Scientist: The target is NAD(P)H-dependent oxidoreductase subunit E from Alphaproteobacteria.

Target sequence: MMKSGGEGFVFSGEDARKAASIVARFPEGRRRGAVVELLSMGQSLNQGWLSPQVLEHVAGLVALSASDVRDIASFYGRFNLEPAGQHVVQVCMGRSCRMRGADAIMQTCCEALGIEPGQTTPDGAVTLKRAFCLGGCSRAPVVDVDEDLHAPVSVQQVSDMLADLQKDGDA

Starting binder sequence: SYEEEHRRRVAALVEGQKAKGLSDEAGRAIAERLTPDVGTISALTRVAKSLFQEPVFAGVSRERFEDIHEDMIQLAR

This is the structural model for those sequences.
Amino acid sequence: MMKSGGEGFVFSGEDARKAASIVARFPEGRRRGAVVELLSMGQSLNQGWLSPQVLEHVAGLVALSASDVRDIASFYGRFNLEPAGQHVVQVCMGRSCRMRGADAIMQTCCEALGIEPGQTTPDGAVTLKRAFCLGGCSRAPVVDVDEDLHAPVSVQQVSDMLADLQKDGDA
Amino acid sequence: SYEEEHRRRVAALVEGQKAKGLSDEAGRAIAERLTPDVGTISALTRVAKSLFQEPVFAGVSRERFEDIHEDMIQLAR
């Protein structure tokens, strides 16, 4: 895989057999239930993100459009619809979180990392994302780091976490 | 009719989730938003994202939202 964007993606070999067994666990007419598991598998096999080609392949396996599969994927914070860095930081920007200071948390992240939401630091260490809901909104503000949820968080706690993640990227 | 079947499927979804601990108020909120015209994957996902930000869902876990969303996408035509 030397070129991106123009290359096809398929599950092959043992991965194809595993994908088929995942689909087979769902009754006819309900095969869309396999989508999330197939996306997890495809993301792992595609350098941690769901390229359009991965989305298209998964869509074919469950008889949905690639657009539908993308919409489903967009509900799950763990799925990356663009190439992602070594660490993924998500800031909850839902209504409850914004009322409890999420804007300040996001601003701190942008300043500390030198990027905007949706971007990855130049060294590939950290991707910053906006999330609509991460769970735990009653304990806002909420930040997720690599599937590890932190709530509530302060500006100082977030600054400390980001500094640690950037040290990993320097190594 | 499609509308009658859709309402029946939404009611079944809500009852199943209430059996798993969803409050009556949250179940009513889901039923109010899942009208028969909300029948595509795109529309159902947009509704879920908006709905789960409402105060009645503040104590609900991420895994719970994911389970409800999975049920919702089965409603799509």

Colleague: Every structure and binding outcome here is a model's prediction, and none is a measurement.

Scientist: How does changing the binder's Gly59 to Ser alter the interaction with the target?

Colleague: It is predicted to enhance it. Gly59, in a loop, has no steady target contact, and serine only grazes the target's Ser138. However, the binder's Ala58 gains a backbone hydrogen bond with the target's Cys137, and the binder's Phe65 meets the target's Gly135. Serine is less flexible than glycine, so it may steady the loop in a useful shape. This mutant becomes the current lead.

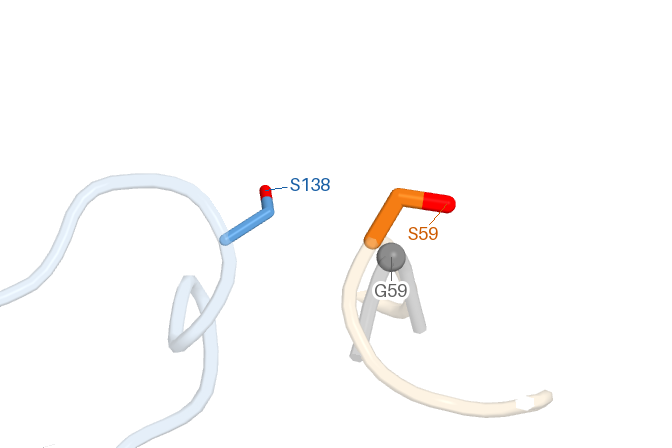
Gly59 to Ser near the target's Ser138, with the old side chain in gray, the new one in orange and target residues in blue. The close-ups each come from a single predicted structure, whose polar contacts are dashed; a bond that most other predictions lack is treated as absent in the text.

Scientist: Does Ile41 to Leu, in the binder's third helix, improve or worsen binding?

Colleague: It worsens predicted binding. Isoleucine rests against the target's Asp68 and Ile72, and leucine keeps both while reaching the target's Leu64. The contacts don't explain the loss, though isoleucine's branch near the backbone may fit better. Ile41 stays.

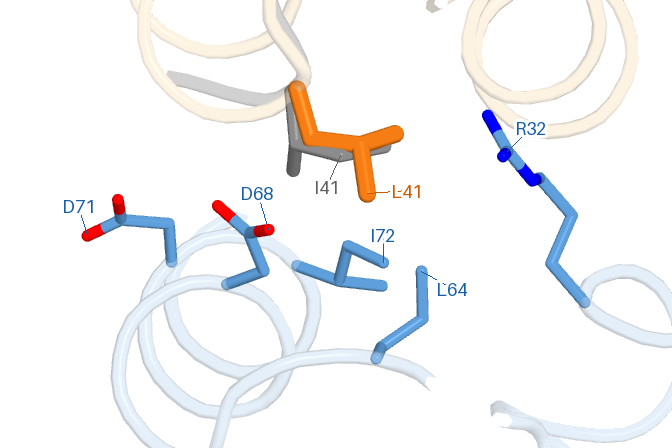
Ile41 to Leu, with the target's Arg32, Leu64, Asp68, Asp71 and Ile72.

Scientist: Would Phe65 to Gln, in the fourth helix, strengthen the binder's grip?

Colleague: No, the modelled grip is far weaker. The phenylalanine ring lies against the target's Phe75, Cys133 and Gly135. With glutamine, the binder cannot be placed reliably, so there are no new contacts to trust. Probably a flexible polar side chain cannot replace the ring on this largely nonpolar patch. Phe65 is kept.

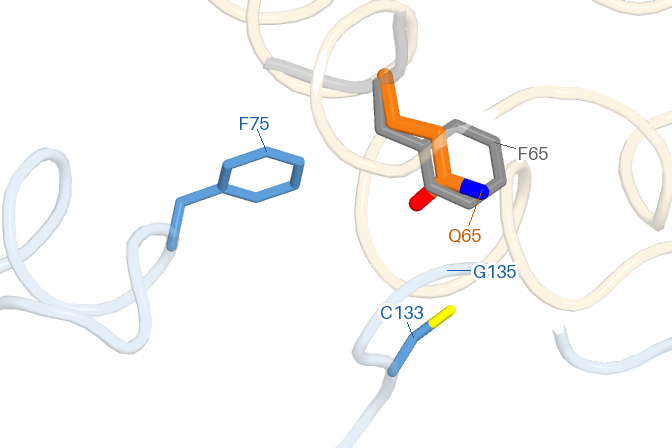
Phe65 to Gln, with the mutant laid onto the earlier design's pose beside the target's Phe75, Cys133 and Gly135.

Scientist: Does Glu70 to Gln, in the same helix, strengthen binding?

Colleague: Yes, it is expected to. Glutamate only brushes the target's Val36 and Tyr76, whereas glutamine settles against Val36. A neutral amide likely costs less than a charge beside a hydrophobic side chain. Although the binder's Phe65 loses contact with the target's Cys133, Gln70 joins Ser59 in the current lead.

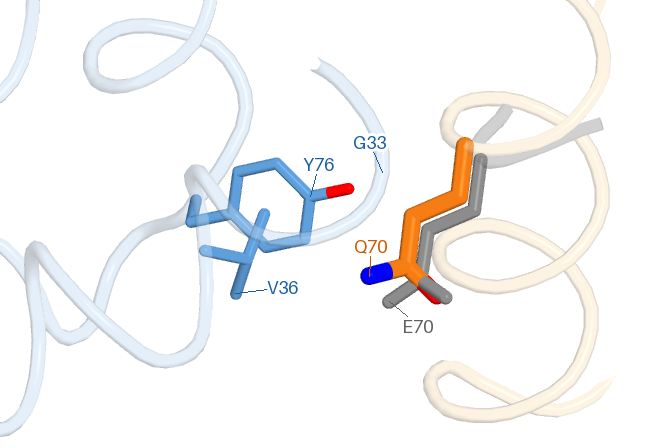
Glu70 to Gln, with the target's Gly33, Val36 and Tyr76.

Scientist: Is the interaction likely to be reinforced by Lys49 to Asn, in the third helix?

Colleague: No, it is predicted to be badly undermined. Lysine hydrogen-bonds to the target's Ser74 and lies along its Phe75. Asparagine keeps only the Phe75 contact, and the binder's His69 also loses a hydrogen bond to the target's Tyr76. Asparagine is polar but may be too short to reach Ser74. The edit is dropped.

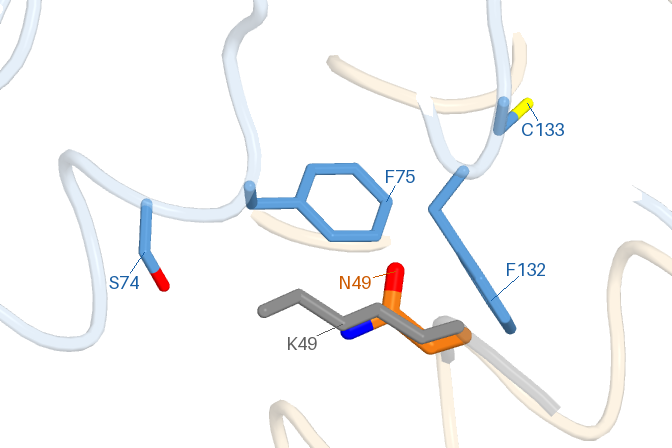
Lys49 to Asn, with the target's Ser74, Phe75, Phe132 and Cys133.

Scientist: Which direction does binding move with Lys49 to Val?

Colleague: Sharply downward in the prediction. Valine touches the target's Phe75 and Phe132, but its side chain cannot hydrogen-bond to Ser74. Nonpolar contact apparently does not replace lysine's long reach and charged tip, so Lys49 stays.

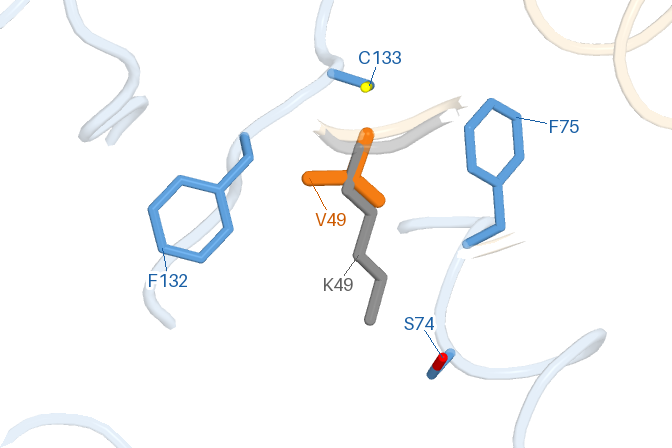
Lys49 to Val, with the target's Ser74, Phe75, Phe132 and Cys133.

Scientist: What does Ile73 to Tyr, in the fourth helix, do to the interaction?

Colleague: The computed interaction is diminished. Isoleucine contacts the target's Arg32 and Ile72, and its backbone hydrogen-bonds to Arg32. Tyrosine keeps all that and adds a hydrogen bond to the Arg32 backbone, while the binder's Phe65 regains the target's Cys133. Those gains leave the decline unexplained; the ring may simply be awkward to accommodate. Ile73 remains.

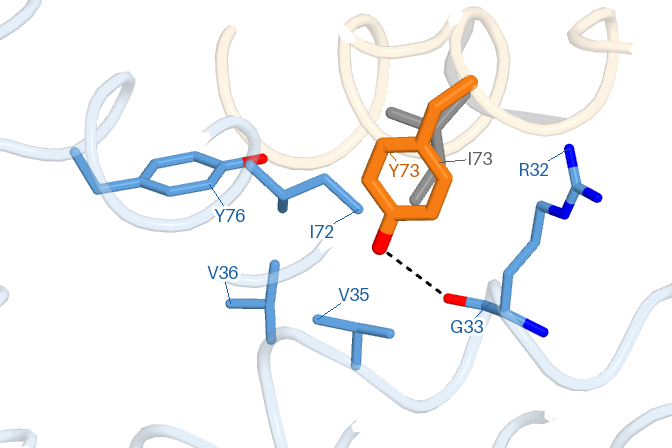
Ile73 to Tyr, with the target's Arg32, Gly33, Val35, Val36, Ile72 and Tyr76.

Scientist: Can you tell me whether His69 to Phe, also in the fourth helix, helps or hurts?

Colleague: It helps predicted binding. Histidine sits against the target's Ile72, Phe75 and Tyr76 and hydrogen-bonds to Tyr76. Phenylalanine keeps those neighbours without the bond, which suggests that a nonpolar ring suits this hydrophobic cluster better. The gain comes even though the binder's Arg62 and Gln70 lose their packing with the target's Leu134 and Val36, respectively. The current lead now carries Ser59, Phe69 and Gln70.

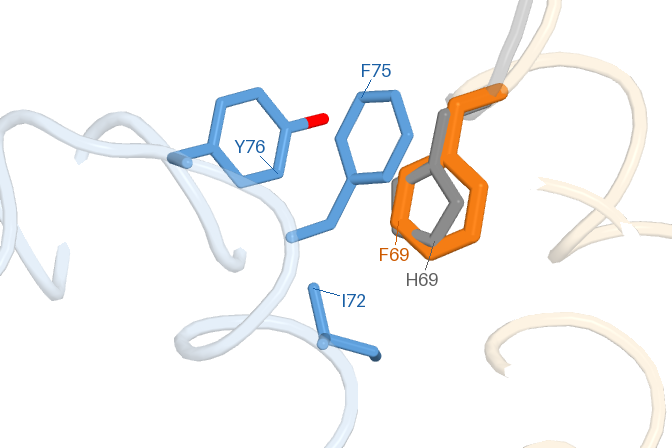
His69 to Phe, with the target's Ile72, Phe75 and Tyr76.

Scientist: Would Ile41 to Ser tighten the binder's hold?

Colleague: No, the model predicts a looser hold. Serine still touches the target's Asp68 and Ile72, but offers much less nonpolar surface, which may be the cost. Elsewhere, the binder's Gln70 gains a hydrogen bond to the backbone of the target's Gly33, while the target's Arg32 loses its backbone bond from the binder's Ile73 and its contact with the binder's Gln74. Isoleucine is retained.

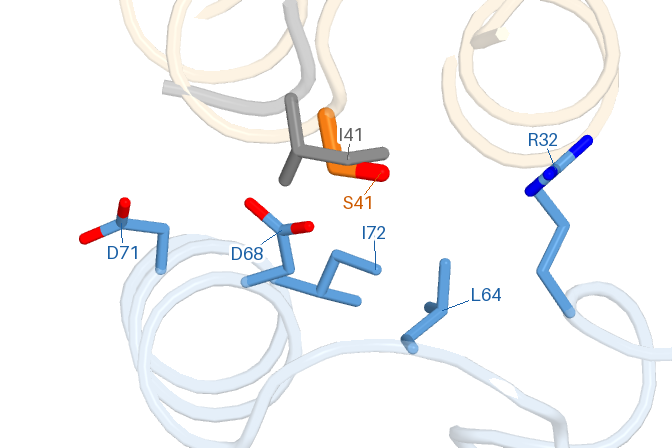
Ile41 to Ser, with the target's Arg32, Leu64, Asp68, Asp71 and Ile72.

Scientist: Does Ala58 to Asn, in the binder's loop, strengthen binding?

Colleague: No, predicted binding stays about the same. Both residues pair their backbone with that of the target's Cys137 and Ser138. Asparagine trades alanine's packing against Ser138 for a hydrogen bond to the target's Ser96. The backbone seems to do the main work here, and the current lead keeps Ala58.

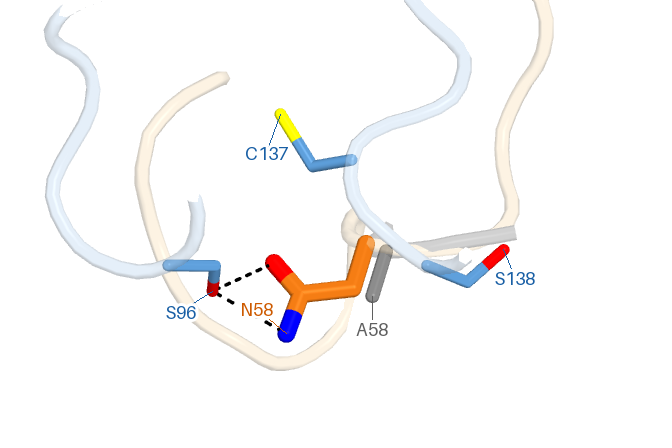
Ala58 to Asn, with the target's Ser96, Cys137 and Ser138.

Scientist: Is Ile41 to Tyr likely to reinforce the interaction?

Colleague: No, the prediction has it severely undermined. Tyrosine keeps the target's Asp68 and Ile72, reaches Leu64 and Arg32, and hydrogen-bonds to Arg32. Meanwhile the binder's Gln74 loses its hydrogen bond to the backbone of the target's Arg30, so the ring may be crowding this end of the interface. With leucine and serine also falling short, both size and shape appear to matter. Ile41 stays.

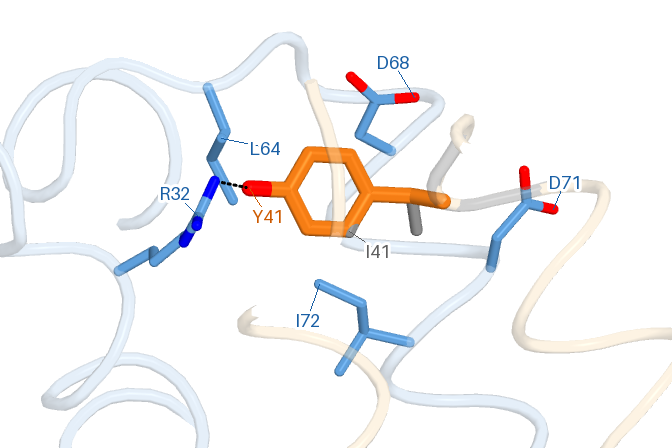
Ile41 to Tyr, with the target's Arg32, Leu64, Asp68, Asp71 and Ile72.

Scientist: Which way does binding move with Glu66 to Gln, in the fourth helix?

Colleague: It stays essentially flat in the model. Glutamate leans on the target's Tyr76 and forms a salt bridge with its Arg78. Glutamine keeps the Tyr76 contact and gives up the bridge, which therefore seems to contribute little on balance. The current lead is unchanged.

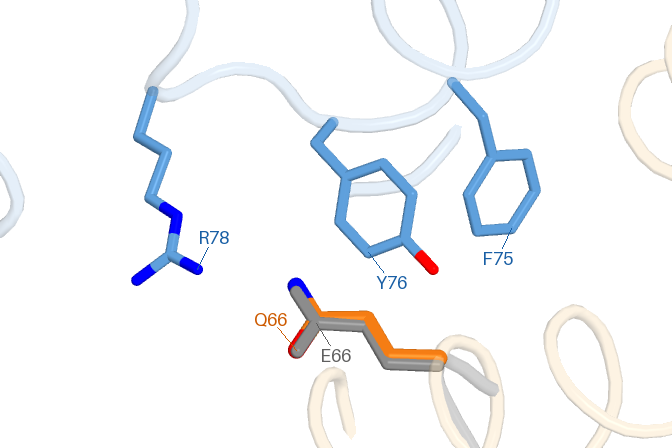
Glu66 to Gln, with the target's Phe75, Tyr76 and Arg78.

Scientist: How does Lys49 to Glu alter the interaction?

Colleague: It greatly diminishes the predicted interaction. Like asparagine and valine, glutamate keeps the target's Phe75 but loses the Ser74 hydrogen bond. Other contacts shift too: Phe75 gains the binder's Arg62 and Phe65 as partners but loses its Phe52, and the binder's Ala58 no longer pairs with the target's Cys137 and Ser138. The loss shared by these replacements suggests that lysine's link to Ser74 helps seat the binder, and Lys49 is kept.

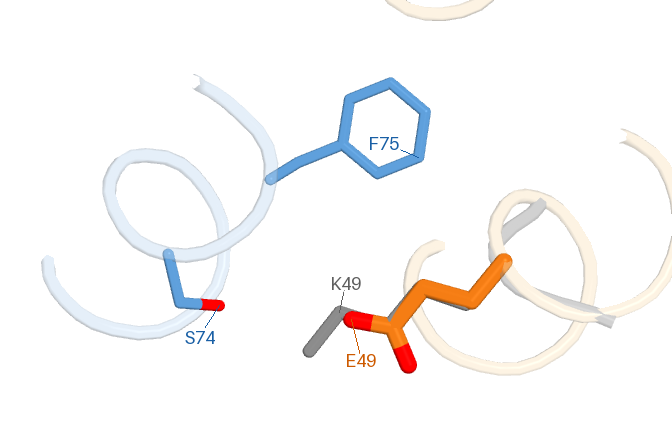
Lys49 to Glu, with the old binder laid onto the new pose beside the target's Ser74 and Phe75.

Scientist: Is binding better or worse with Phe69 to Tyr?

Colleague: Worse, by prediction. Both rings contact the target's Ile72, Phe75 and Tyr76, so the contacts alone don't separate them. The added hydroxyl finds no hydrogen bond on the target and may be unwelcome among these hydrophobic residues, which fits phenylalanine also beating histidine. Phe69 stays.

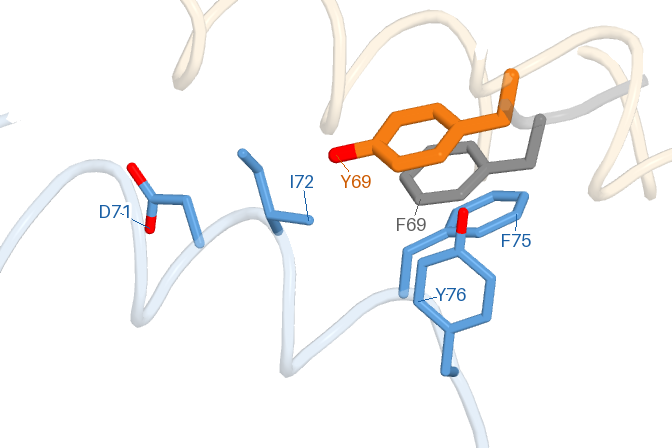
Phe69 to Tyr, with the target's Asp71, Ile72, Phe75 and Tyr76.

Scientist: Would Ser42 to Asp, in the third helix, strengthen the grip?

Colleague: No, the computed grip weakens greatly. Serine just skims the target's Asp71, and aspartate puts a negative charge beside that acid. Repulsion is the likely cause, and its effect may spread. The binder's Ala58 loses its hold on the target's Ser138, and its Phe65 leaves the target's Gly135, although its Arg62 regains packing with the target's Leu134. Ser42 remains.

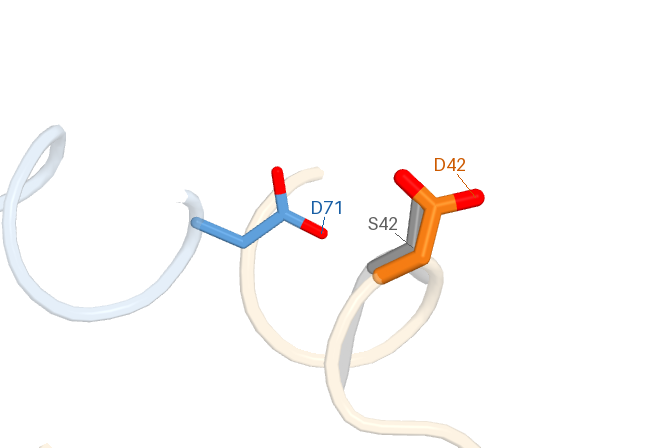
Ser42 to Asp, with the target's Asp71.

Scientist: Does Glu66 to Arg make binding stronger?

Colleague: No, it is predicted to get weaker. Arginine keeps the contact with the target's Tyr76 and swaps the Arg78 salt bridge for one with the target's Glu147, which the binder's Arg62 also engages. The binder's Gln74 loses its bond to the backbone of the target's Arg30. Since glutamine is tolerated, losing the original bridge is an unlikely explanation; extra bulk or a positive charge near Arg78 is more plausible. Glu66 stays.

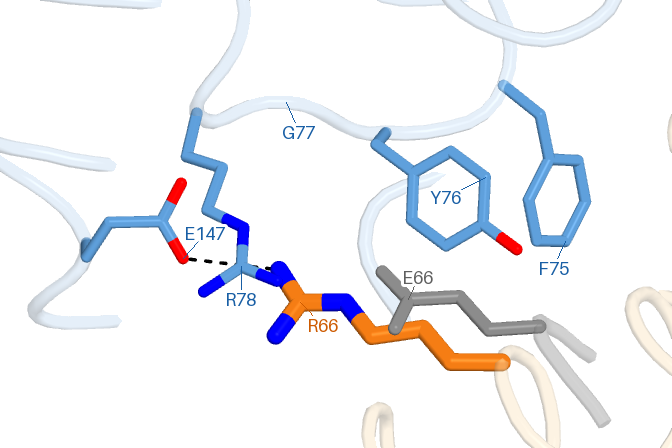
Glu66 to Arg, with the target's Phe75, Tyr76, Gly77, Arg78 and Glu147.

Scientist: Is the interaction likely to be reinforced by Ala76 to Ser, in the binder's C-terminal loop?

Colleague: No, the model leaves it about as is. Serine keeps alanine's backbone hydrogen bond to the target's Arg32 and adds a side-chain bond, while the binder's Arg62 gains a salt bridge with the target's Glu147. But the binder's Ile73 loses its backbone bond to Arg32, and its Gln74 loses contact with that arginine. The changes may cancel, and Ala76 is kept.

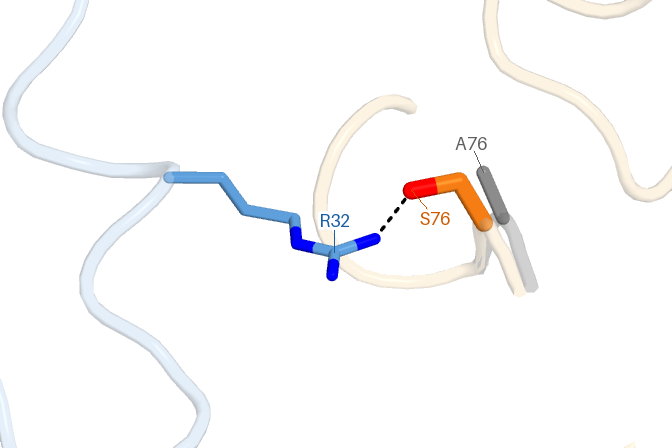
Ala76 to Ser, with the target's Arg32.

Scientist: Which design is best overall?

Colleague: The one combining Gly59 to Ser, His69 to Phe and Glu70 to Gln. It is predicted to bind far better than the start, with a confidently modelled interface.

Final binder sequence: SYEEEHRRRVAALVEGQKAKGLSDEAGRAIAERLTPDVGTISALTRVAKSLFQEPVFASVSRERFEDIFQDMIQLAR

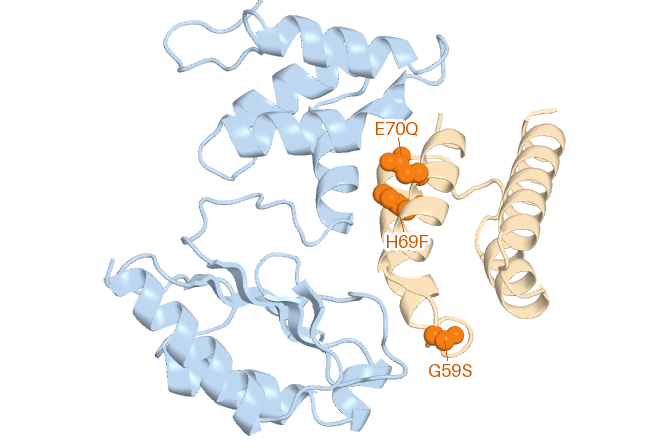
The whole final complex, with the target in pale blue, the binder in pale orange and side chains that differ from the start as orange spheres.

Scientist: What does this target want from a binder?

Colleague: The predictions favor nonpolar cover for the target's Ile72, Phe75 and Tyr76. The binder supplies it with Ile41, Phe69 and Ile73, plus Ala48 and Phe52, which go untested. Its Phe65 sets a ring against the target's Cys133 and Gly135, and its Lys49 provides the long reach to the target's Ser74. At binder position 70, a neutral amide is preferred to an acid.

Around that core, they favor serine over glycine at binder position 59, with the backbones of the neighbouring Ala58 and Val60 pairing with the target's Gly136 to Ser138 stretch. The binder's Arg62 links to the target's Leu134 and Asp144, while its C-terminal residues hold the target's Arg30 and Arg32. Binder positions 58, 66 and 76 tolerate modest polar changes.

They disfavor tyrosine at binder positions 41, 69 and 73, leucine or serine at 41, glutamine at 65, arginine at 66, shorter replacements for Lys49, and an acid at 42 facing the target's Asp71. Extra contacts alone do not reliably improve predicted binding; fit and chemistry appear to count for more.